A minibinder for a branched-chain amino acid ABC transporter

Our target is a branched-chain amino acid ABC transporter from an unclassified Mesorhizobium, possibly just one domain of it.

The target sequence is MTNDTTPAVTEFGAGALDSADEARMTVSIGGKLTTWVWTFAGPGHPKSIEQGNRISREKLHDSRMKEQARVNGKKWVEPEESVDEARARNVRMIAERVLGWTPVRIDGEDLAFSTENVTKLLLDPRKIDIYLQALEFLGGERSFTKSSATG

The starting binder is MSEEEREEELRIMDEFRELARREFNPAIEEARNLVRNGGDPSPEFLKRFSKAVGNYFYPDTEARKAIRRFAR

The predicted pose of the binder on its target:
């Protein structure tokens, strides 16, 4: 039996603890869940908003260039994007939304979280399975619901 | 915005998500089958796959225009 003199409990308003803008993906290897957990920024997170703003700006620029060619009577030539460039663009999209991951060792070495390490990992074609897990997680409607964000 | 306009916008977004999910989810399943079978992705597959991923997360302006036209 403990006495009732414990220190005052820290209290926050619900909005201050609102991690609904984050969600966690537990990595699966060989069909089994691991202790490696990635935290993703949800749609309302500043990183997701900045990403969306950048992409919208790029799409607007492309639309202006296409319309300018049409108005000037010029043939619009779609910019060529290699398979590697498209993959890198998608990997960048994912990596920008990763906020962190739990401790992990790969080949006997600790792999610290960093955007650079996430990018290198996802670009490695031998590790396509974790790339697909990240894509499926980000694409799932339920991944960023309040019931899943704290899990 | 009126309540009717808000409800209509929600319907448009739900239809778009469903259409995108129908394209995105099959692309993911195709990729997982490739990984499971140990095959190397072809350049053509990677191009289709990368486009499906991009269209789902960041649909182009033309797709959004089409959705708005259906909502009228």
């Amino acid at each position: 039996m403990t006495n009732d003199t414990t220190p005052a409990v820290t209290e926050f308003g619900a909005g201050a603890l609102d991690s609904a803008d984050e969600a966690r993906m537990t990595v699966s290897i060989g069909g089994k869940l691991t202790t490696w957990v990635w935290t993703f920024a949800g749609p309302g997170h500043p990183k997701s908003i900045e990403q969306g703003n950048r992409i919208s700006r790029e799409k607007l620029h492309d639309s202006r260039m296409k319309e300018q060619a049409r108005v000037n009577g010029k043939k619009w030539v779609e910019p060529e994007e290699s398979v590697d460039e498209a993959r890198a663009r998608n990997v960048r999209m994912i990596a920008e939304r990763v906020l962190g991951w739990t401790p992990v060792r790969i080949d006997g070495e600790d792999l610290a979280f960093s955007t650079e390490n996430v990018t290198k990992l996802l670009l490695d074609p031998r590790k396509i399975d974790i790339y697909l897990q990240a894509l499926e997680f980000l694409g799932g409607e339920r991944s960023f619901t309040k019931s899943s964000a704290t899990g | 915005m009126s309540e009717e306009e808000r409800e209509e916008e929600l319907r448009i977004m739900d239809e778009f998500r469903e259409l995108a999910r129908r394209e995105f989810n099959p692309a993911i399943e195709e990729a997982r089958n490739l990984v499971r079978n140990g095959g190397d992705p072809s350049p053509e597959f990677l191009k289709r796959f990368s486009k499906a991923v991009g269209n789902y997360f960041y649909p182009d302006t033309e797709a959004r225009k089409a959705i708005r036209r259906f909502a009228r």

All the structures, and every rise or fall in binding, come from computation and have not been checked by measurement.

We begin by changing the binder's Asn55 to Asp and Phe57 to Leu, and the modelled interaction gets stronger. Both sit in the binder's second helix. Position 55 makes no lasting contact with the target as either residue. Phe57 lies against the target's Leu135, Leu138 and Gly139, while leucine keeps only Leu138. A smaller hydrophobic side chain may settle more easily here, but the contacts alone don't explain the gain, and we cannot separate the two mutations. This mutant becomes the parent, the design on which we build.

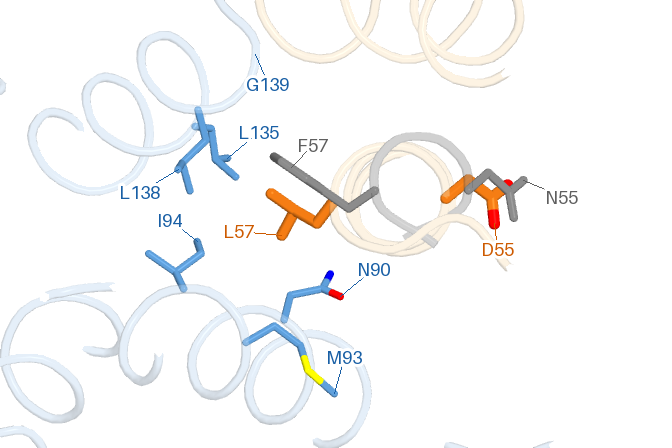
Phe57 to Leu and Asn55 to Asp, with old side chains in gray, new ones in orange and target residues, including Leu135, Leu138 and Gly139, in blue. Throughout, dashed lines are the polar contacts of just the one model drawn; only those that persist from model to model count as bonds in the text.

With Arg17 to Met, Arg32 to Met and Tyr56 to Trp, the modelled interaction becomes much weaker. The mutant has no reliable placement on the target, so we reason from the parent. Arg17 has no steady partner, but Arg32, in the first helix, forms salt bridges with the target's Asp129 and Glu136 and rests on Leu132. Methionine cannot supply that charge. Tryptophan also brings extra bulk to where Tyr56 hydrogen-bonds to the backbone of target Gly139. Either could be costly, and we keep the parent.

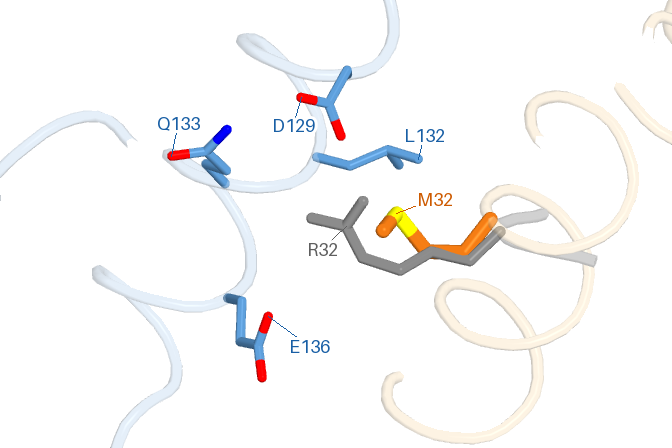
Arg32 to Met, beside target Asp129, Leu132 and Glu136.

Next come Arg21 to His, Phe49 to Tyr and Tyr58 to Asp. The modelled interaction weakens sharply, leaving no dependable pose. In the parent, Arg21 only grazes the target's Gly139 and Glu141. Phe49 sits on target Leu132 and Leu135, and Tyr58 on Ile55 and Met93. Bringing a hydroxyl to one greasy patch and a negative charge to the other probably suits neither, though we cannot divide the blame.

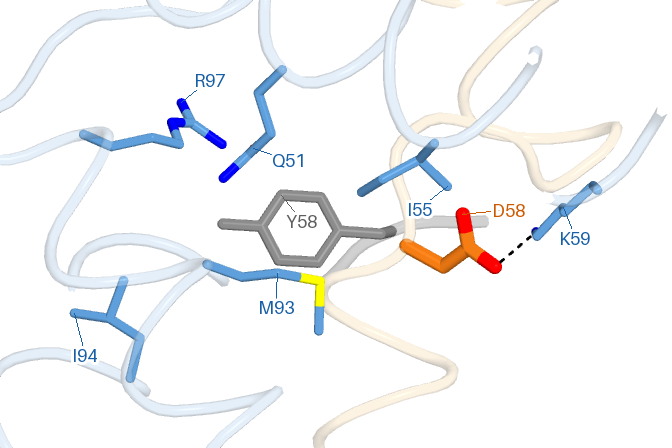
Tyr58 to Asp, with target Gln51, Ile55, Lys59 and Met93.

Changing Phe24 to Trp, Lys47 to Arg and Asp60 to Asn gives a weaker modelled interaction. Tryptophan keeps the contact with target Leu135, arginine lies more fully on Val83, and Asn60 trades contact with Lys59 for a hydrogen bond to the Gly139 backbone. The binder shifts as well. Its Tyr58 reaches target Lys59 and its Arg64 bonds to the Gly140 backbone, but its Ile28 leaves Leu135 and its Leu46 leaves Val83. The new contacts may not repay that lost hydrophobic packing, and the parent stays.

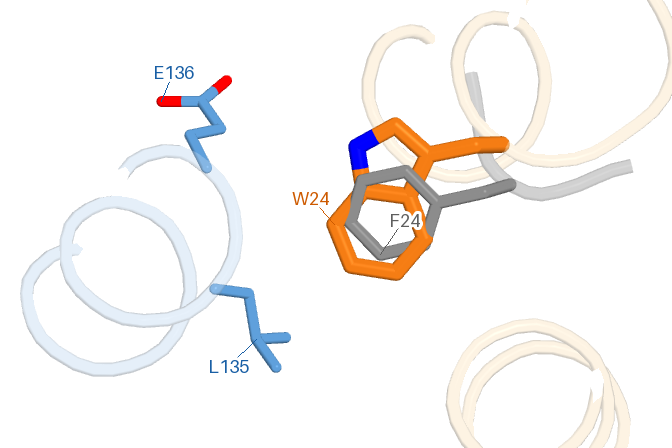
Phe24 to Trp, next to target Leu135 and Glu136.

Now we take Arg32 to Gln and Val53 to Ser, and the modelled interaction is far weaker, with no trustworthy pose. Glutamine can hydrogen-bond, but it cannot form the salt bridges to the target's Asp129 and Glu136. Val53, in the second helix, fits against target Asn90 and Leu135, and serine is smaller and polar. The mutant plausibly gives up both charge pairing and a snug fit.

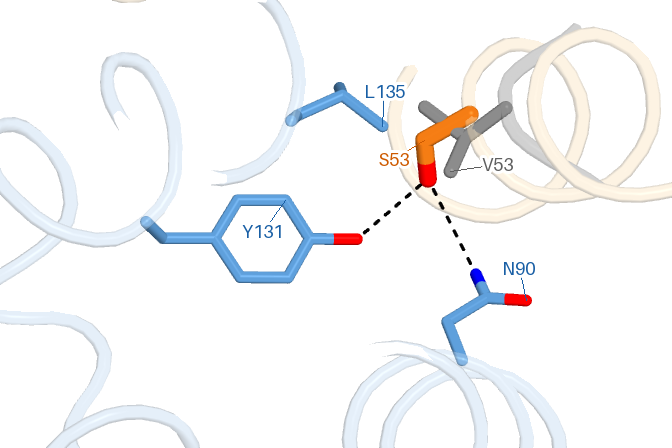
Val53 to Ser, near target Asn90, Tyr131 and Leu135.

Phe49 to Leu, Tyr56 to Met and Asp60 to Asn together weaken the modelled interaction greatly. The binder's position becomes uncertain. The parent has aromatic rings over the target's Leu132 and Leu135 and against Gly139, and Asp60 beside Lys59. Glycine has no side chain, so a flat ring can lie close to its backbone. Losing both rings and a charge may be too much at once, but no single mutation is shown to be responsible.

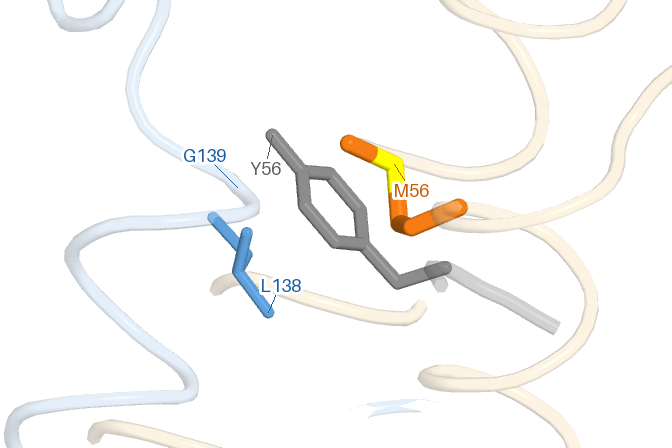
Tyr56 to Met, by target Leu138 and Gly139.

Lys47 to Arg, on its own, leaves the modelled interaction about the same. Lysine just brushes the target's Val83, while arginine rests on it and keeps the positive charge. So an added contact need not bring a benefit. This also suggests that the earlier loss with Arg47 owed more to Trp24 or Asn60. We stay with lysine.

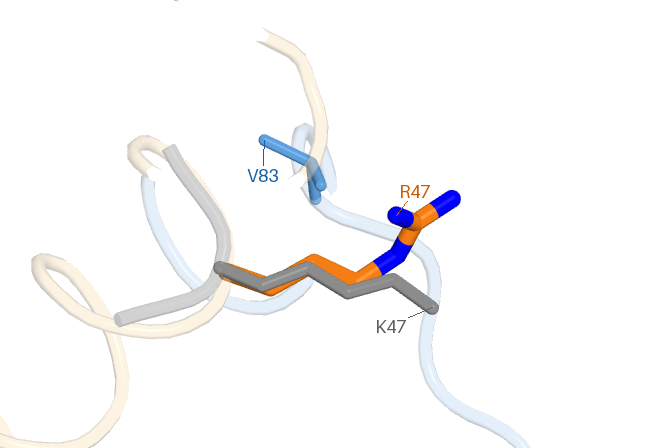
Lys47 to Arg, alongside target Val83.

When we change Val35 to Ile and Phe49 to His, the modelled interaction weakens. Isoleucine touches the target's Ile128 just as valine does. Histidine gains a hydrogen bond to target Tyr131 but gives up the packing on Leu132 and Leu135. That exchange is the likelier cause, since a polar ring is a poor cover for leucines. Neither mutation is kept.

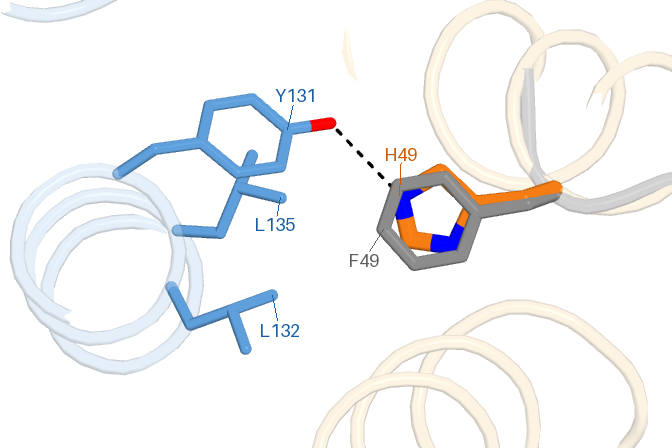
Phe49 to His, with target Tyr131, Leu132 and Leu135.

The single mutation Leu57 to Tyr makes the modelled interaction much weaker, and no convincing pose remains. Leucine lies against the target's Leu138 in largely nonpolar surroundings. The starting design held phenylalanine here, so a ring can be accommodated. Tyrosine's hydroxyl probably adds length and polarity that the site cannot accept.

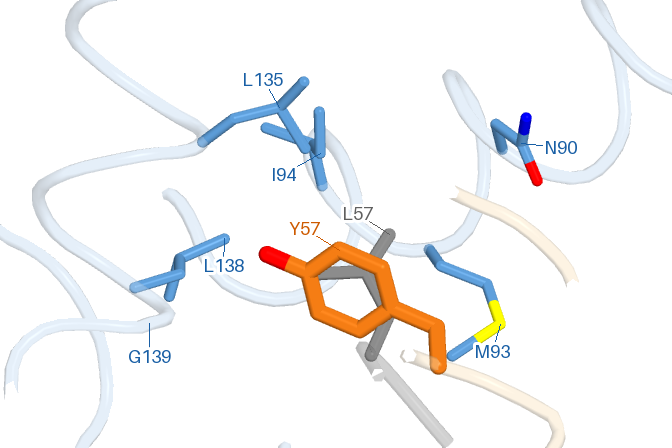
Leu57 to Tyr, among target Met93, Ile94, Leu135 and Leu138.

Here we combine Ser50 to Asn, Tyr58 to Ile and Lys65 to Asn, all in the second helix, and get a stronger modelled interaction. Ser50 hydrogen-bonds through its backbone to the target's Asn90. Asparagine keeps that bond, adds one to the backbone of Val83, and lies against Ala86 and Arg87. Ile58 retains target Met93 while letting go of Ile55, and position 65 has no steady contact either way. The binder's Phe24 also gains target Gly139. The amide at 50 is an appealing explanation, though it is not tested alone. All three mutations pass into the new parent.

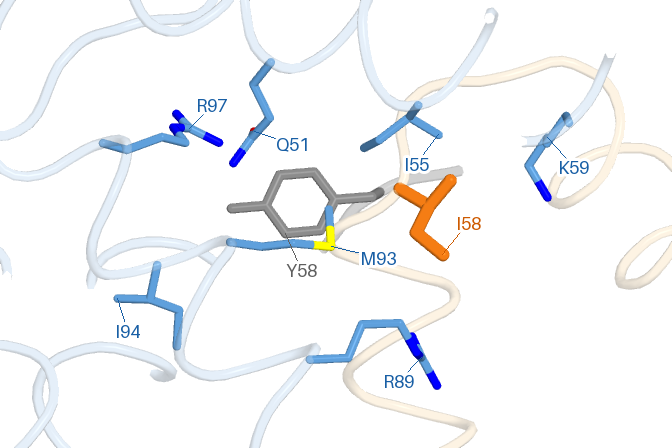
Tyr58 to Ile, near target Gln51, Ile55 and Met93.

With Arg21 to Leu, Asn50 to Gln and Gly54 to Gln, the modelled interaction turns far weaker. In this parent, Arg21 bonds to the backbone of target Gly139 and touches Glu141, and leucine does neither. Gln50 loses the bond to Val83 and finds new ones to Asn90 and Tyr131. Gln54 reaches Arg89, which glycine scarcely touches. The binder moves, bringing its Phe49 onto target Tyr131 and taking its Phe24 off Gly139. Despite the new hydrogen bonds, the longer side chains and the missing arginine may unseat it. The parent stands.

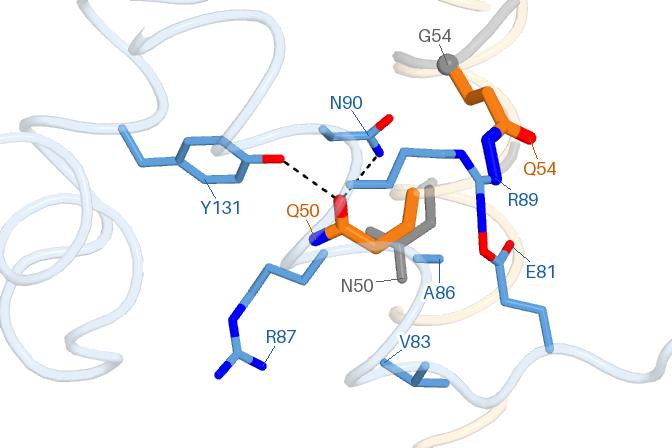
Asn50 to Gln and Gly54 to Gln, with target Val83, Arg87, Arg89, Asn90 and Tyr131.

We then change Ile28 to Leu, Ala31 to Glu and Leu57 to Gln. The modelled interaction is much weaker, and the binder cannot be placed with confidence. In the parent, Ile28 meets the target's Leu135 and Glu136, Ala31 sits against Leu132, and Leu57 now nestles among Met93, Ile94 and Leu138. Glutamate and glutamine bring polar groups to hydrophobic contacts, which seems more disruptive than swapping isoleucine for leucine.

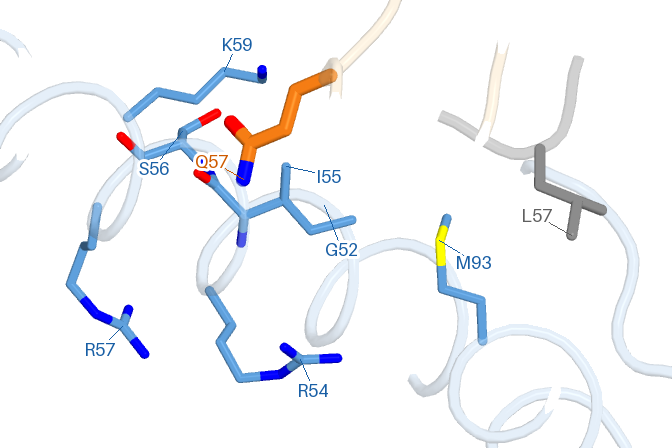
Leu57 to Gln, with the mutant laid onto the parent's pose and target Ile55, Lys59 and Met93 drawn.

Asn50 to Lys, by itself, weakens the modelled interaction severely and leaves the pose unresolved. Asparagine fits against the target's Ala86 and Arg87 while bonding to the Val83 backbone. Lysine is longer and puts a positive charge near that arginine. Since serine and asparagine both fit here, the site appears to prefer something short and neutral.

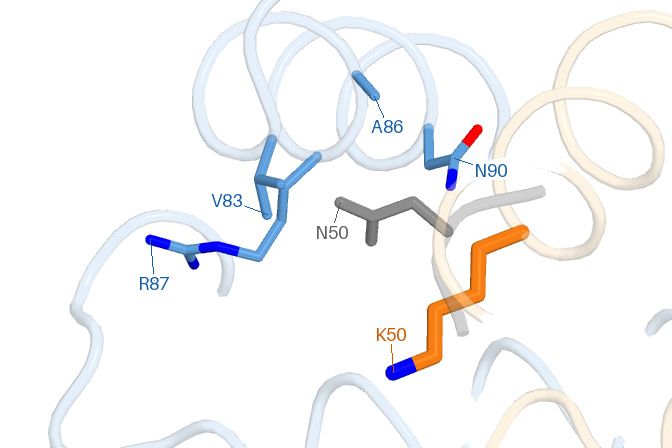
Asn50 to Lys, beside target Val83, Ala86, Arg87 and Asn90.

Phe49 to Arg, also alone, gives a far weaker modelled interaction with no reliable pose. The phenyl ring covers the target's Leu132 and Leu135. Arginine would bring a charged group that needs water or an acidic partner, and leucines offer neither. This is direct support for keeping position 49 nonpolar.

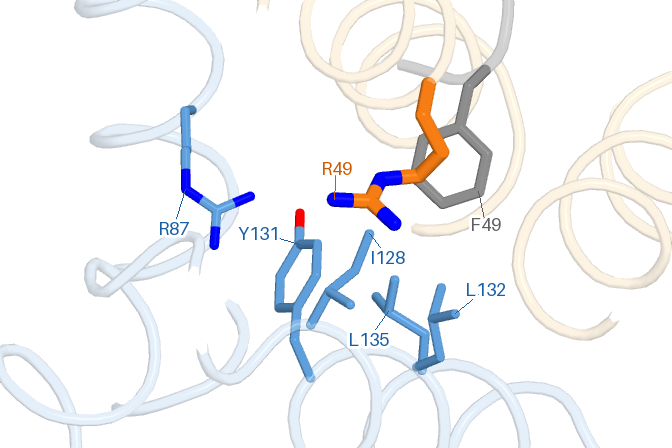
Phe49 to Arg, near target Arg87, Tyr131, Leu132 and Leu135.

Now consider Phe24 to Ile, Arg32 to Lys and Leu57 to Met, with which the modelled interaction gets weaker. Ile24 loses the ring's contacts with the target's Leu135 and Gly139. Lys32 keeps the salt bridge to Glu136 but loses Asp129 and Leu132. Met57 preserves all of leucine's partners, and as the binder shifts, its Phe49 picks up target Tyr131. The losses point toward positions 24 and 32, where a broad ring and arginine's forked tip seem to span more of the target. We retain the parent.

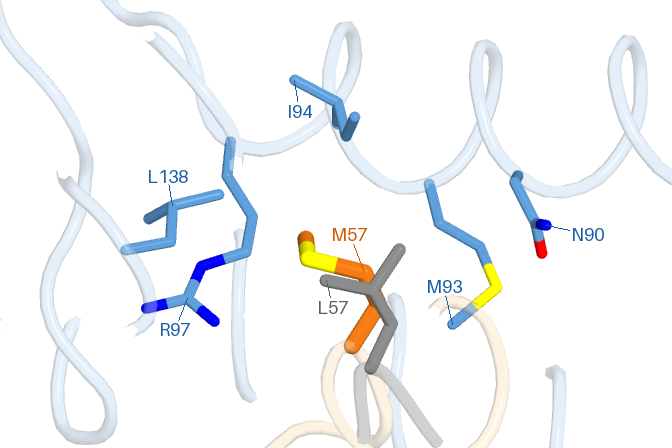
Leu57 to Met, among target Met93, Ile94 and Leu138.

Arg32 to Asn, Leu46 to Lys and Val53 to Asn make the modelled interaction much weaker, and no clear pose emerges. The salt bridges to the target's Asp129 and Glu136 can no longer form. Polar side chains also replace Leu46, which lies on target Val83, and Val53, which lies on Asn90 and Leu135. Any of these could account for the result.

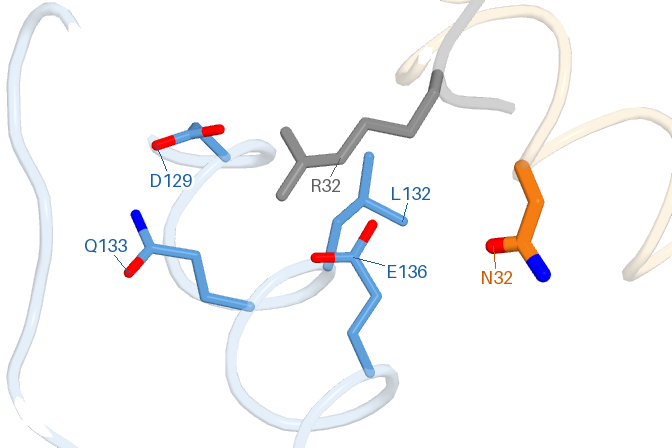
Arg32 to Asn, with the mutant laid onto the parent's pose near target Asp129, Leu132 and Glu136.

Changing just Tyr56 to Phe strengthens the modelled interaction. In the current parent, tyrosine rests on the target's Gly139 but no longer makes its earlier hydrogen bond. Phenylalanine keeps Gly139 and adds Leu138, and the backbone of the binder's Leu57 gains a bond to target Arg97. Removing a hydroxyl that lacks a target partner probably lets the ring settle closer. We carry Phe56 forward.

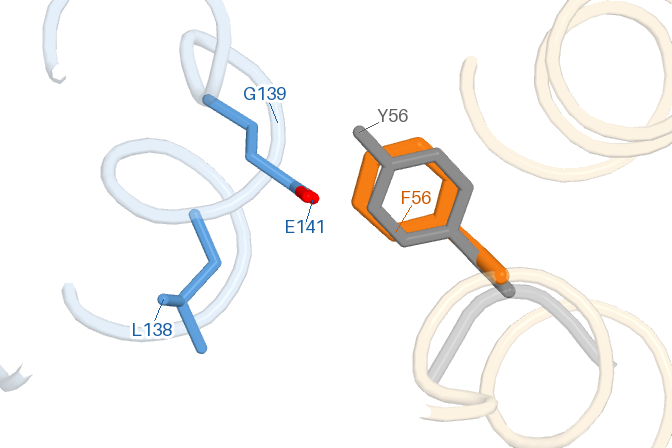
Tyr56 to Phe, against target Leu138, Gly139 and Glu141.

With Arg6 to Leu, Pro41 to Phe and Pro59 to His, the modelled interaction grows stronger. Position 6 has no steady contact before or after. Phe41, in the loop between the helices, reaches the target's Ile128, which proline does not. His59 gives up proline's contacts with target Gln51, Gly52 and Ile55. The binder repositions, so that its Leu10 meets target Thr145 and its Asp14 bonds to Ser143. The new hydrophobic contact may help, as may relieving the second helix of a proline, but neither is isolated. This mutant becomes the parent.

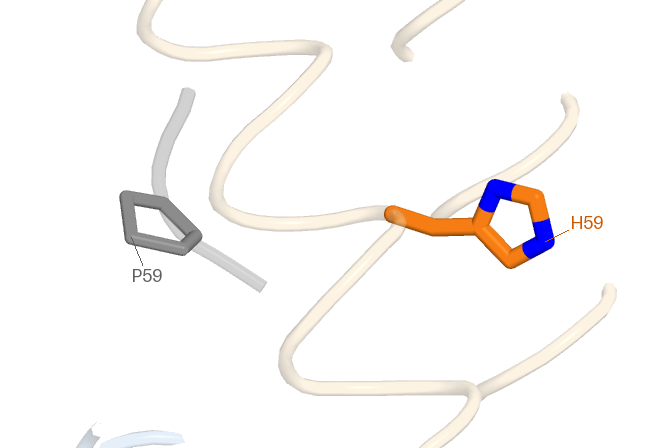
Pro59 to His, with the old binder laid onto the new pose and no target residue close enough to draw.

Met1 to Arg, Phe49 to Met and Asn65 to Gln leave the modelled interaction essentially unchanged. Position 1 stays clear of the target. Met49 only skims target Tyr131, Leu132 and Leu135, where phenylalanine packs fully. Gln65 keeps the contact with Gly52 and adds hydrogen bonds to its backbone and to Ser56. Elsewhere, the binder's Arg17 gains a salt bridge to target Glu141, and its Arg68 loses a bond to the Pro43 backbone. Gains and losses may cancel, and we keep the parent.

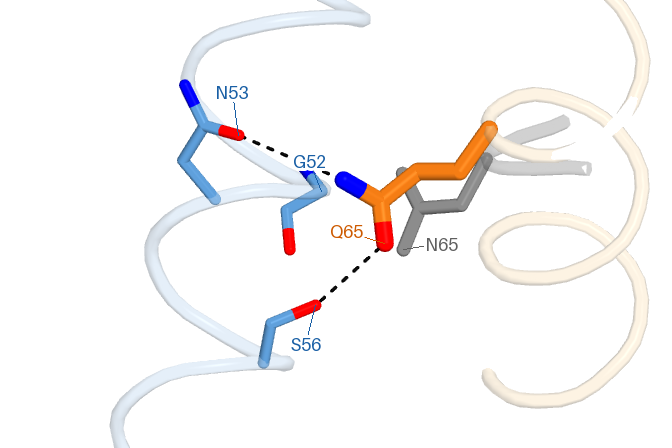
Asn65 to Gln, beside target Gly52, Asn53 and Ser56.

The best design overall therefore carries Leu6, Phe41, Asn50, Asp55, Phe56, Leu57, Ile58, His59 and Asn65. Its modelled interaction is far stronger than the starting binder's, and its interface is predicted with confidence.

Its sequence is MSEEELEEELRIMDEFRELARREFNPAIEEARNLVRNGGDFSPEFLKRFNKAVGDFLIHDTEARNAIRRFAR

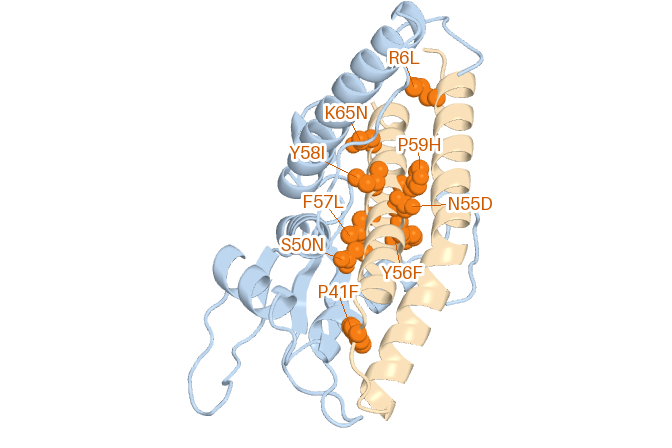
The whole final complex, with the target in pale blue, the binder in pale orange and side chains that differ from the start as orange spheres.

So what does this target want? The predictions favor hydrophobic cover for its Ile128, Leu132 and Leu135, supplied by the binder's Phe24, Ile28, Ala31, Val35, Phe41, Phe49 and Val53. At 49, phenylalanine packs best, although methionine is tolerated in one combination. They also favor Phe56 against target Gly139, and medium-sized nonpolar residues at 57 and 58 against Met93 and its neighbors.

Around that core, the predictions favor arginine at 32 for the target's Asp129 and Glu136, and a short neutral amide at 50 for the Val83 backbone. In the final model, the binder's Asp14, Arg17 and Arg21 bond along the target's stretch from Gly139 to Thr145, while its Asp60 pairs with Arg97 and its Arg64 and Arg68 reach the region from Ala41 to Ile49. Most of those contacts are not tested individually.

What the predictions warn against is charge at 49, lysine at 50 and tyrosine at 57, and, less directly, removing Arg32 or making the hydrophobic contacts polar. On this surface, extra hydrogen bonds are not expected to make up for lost packing.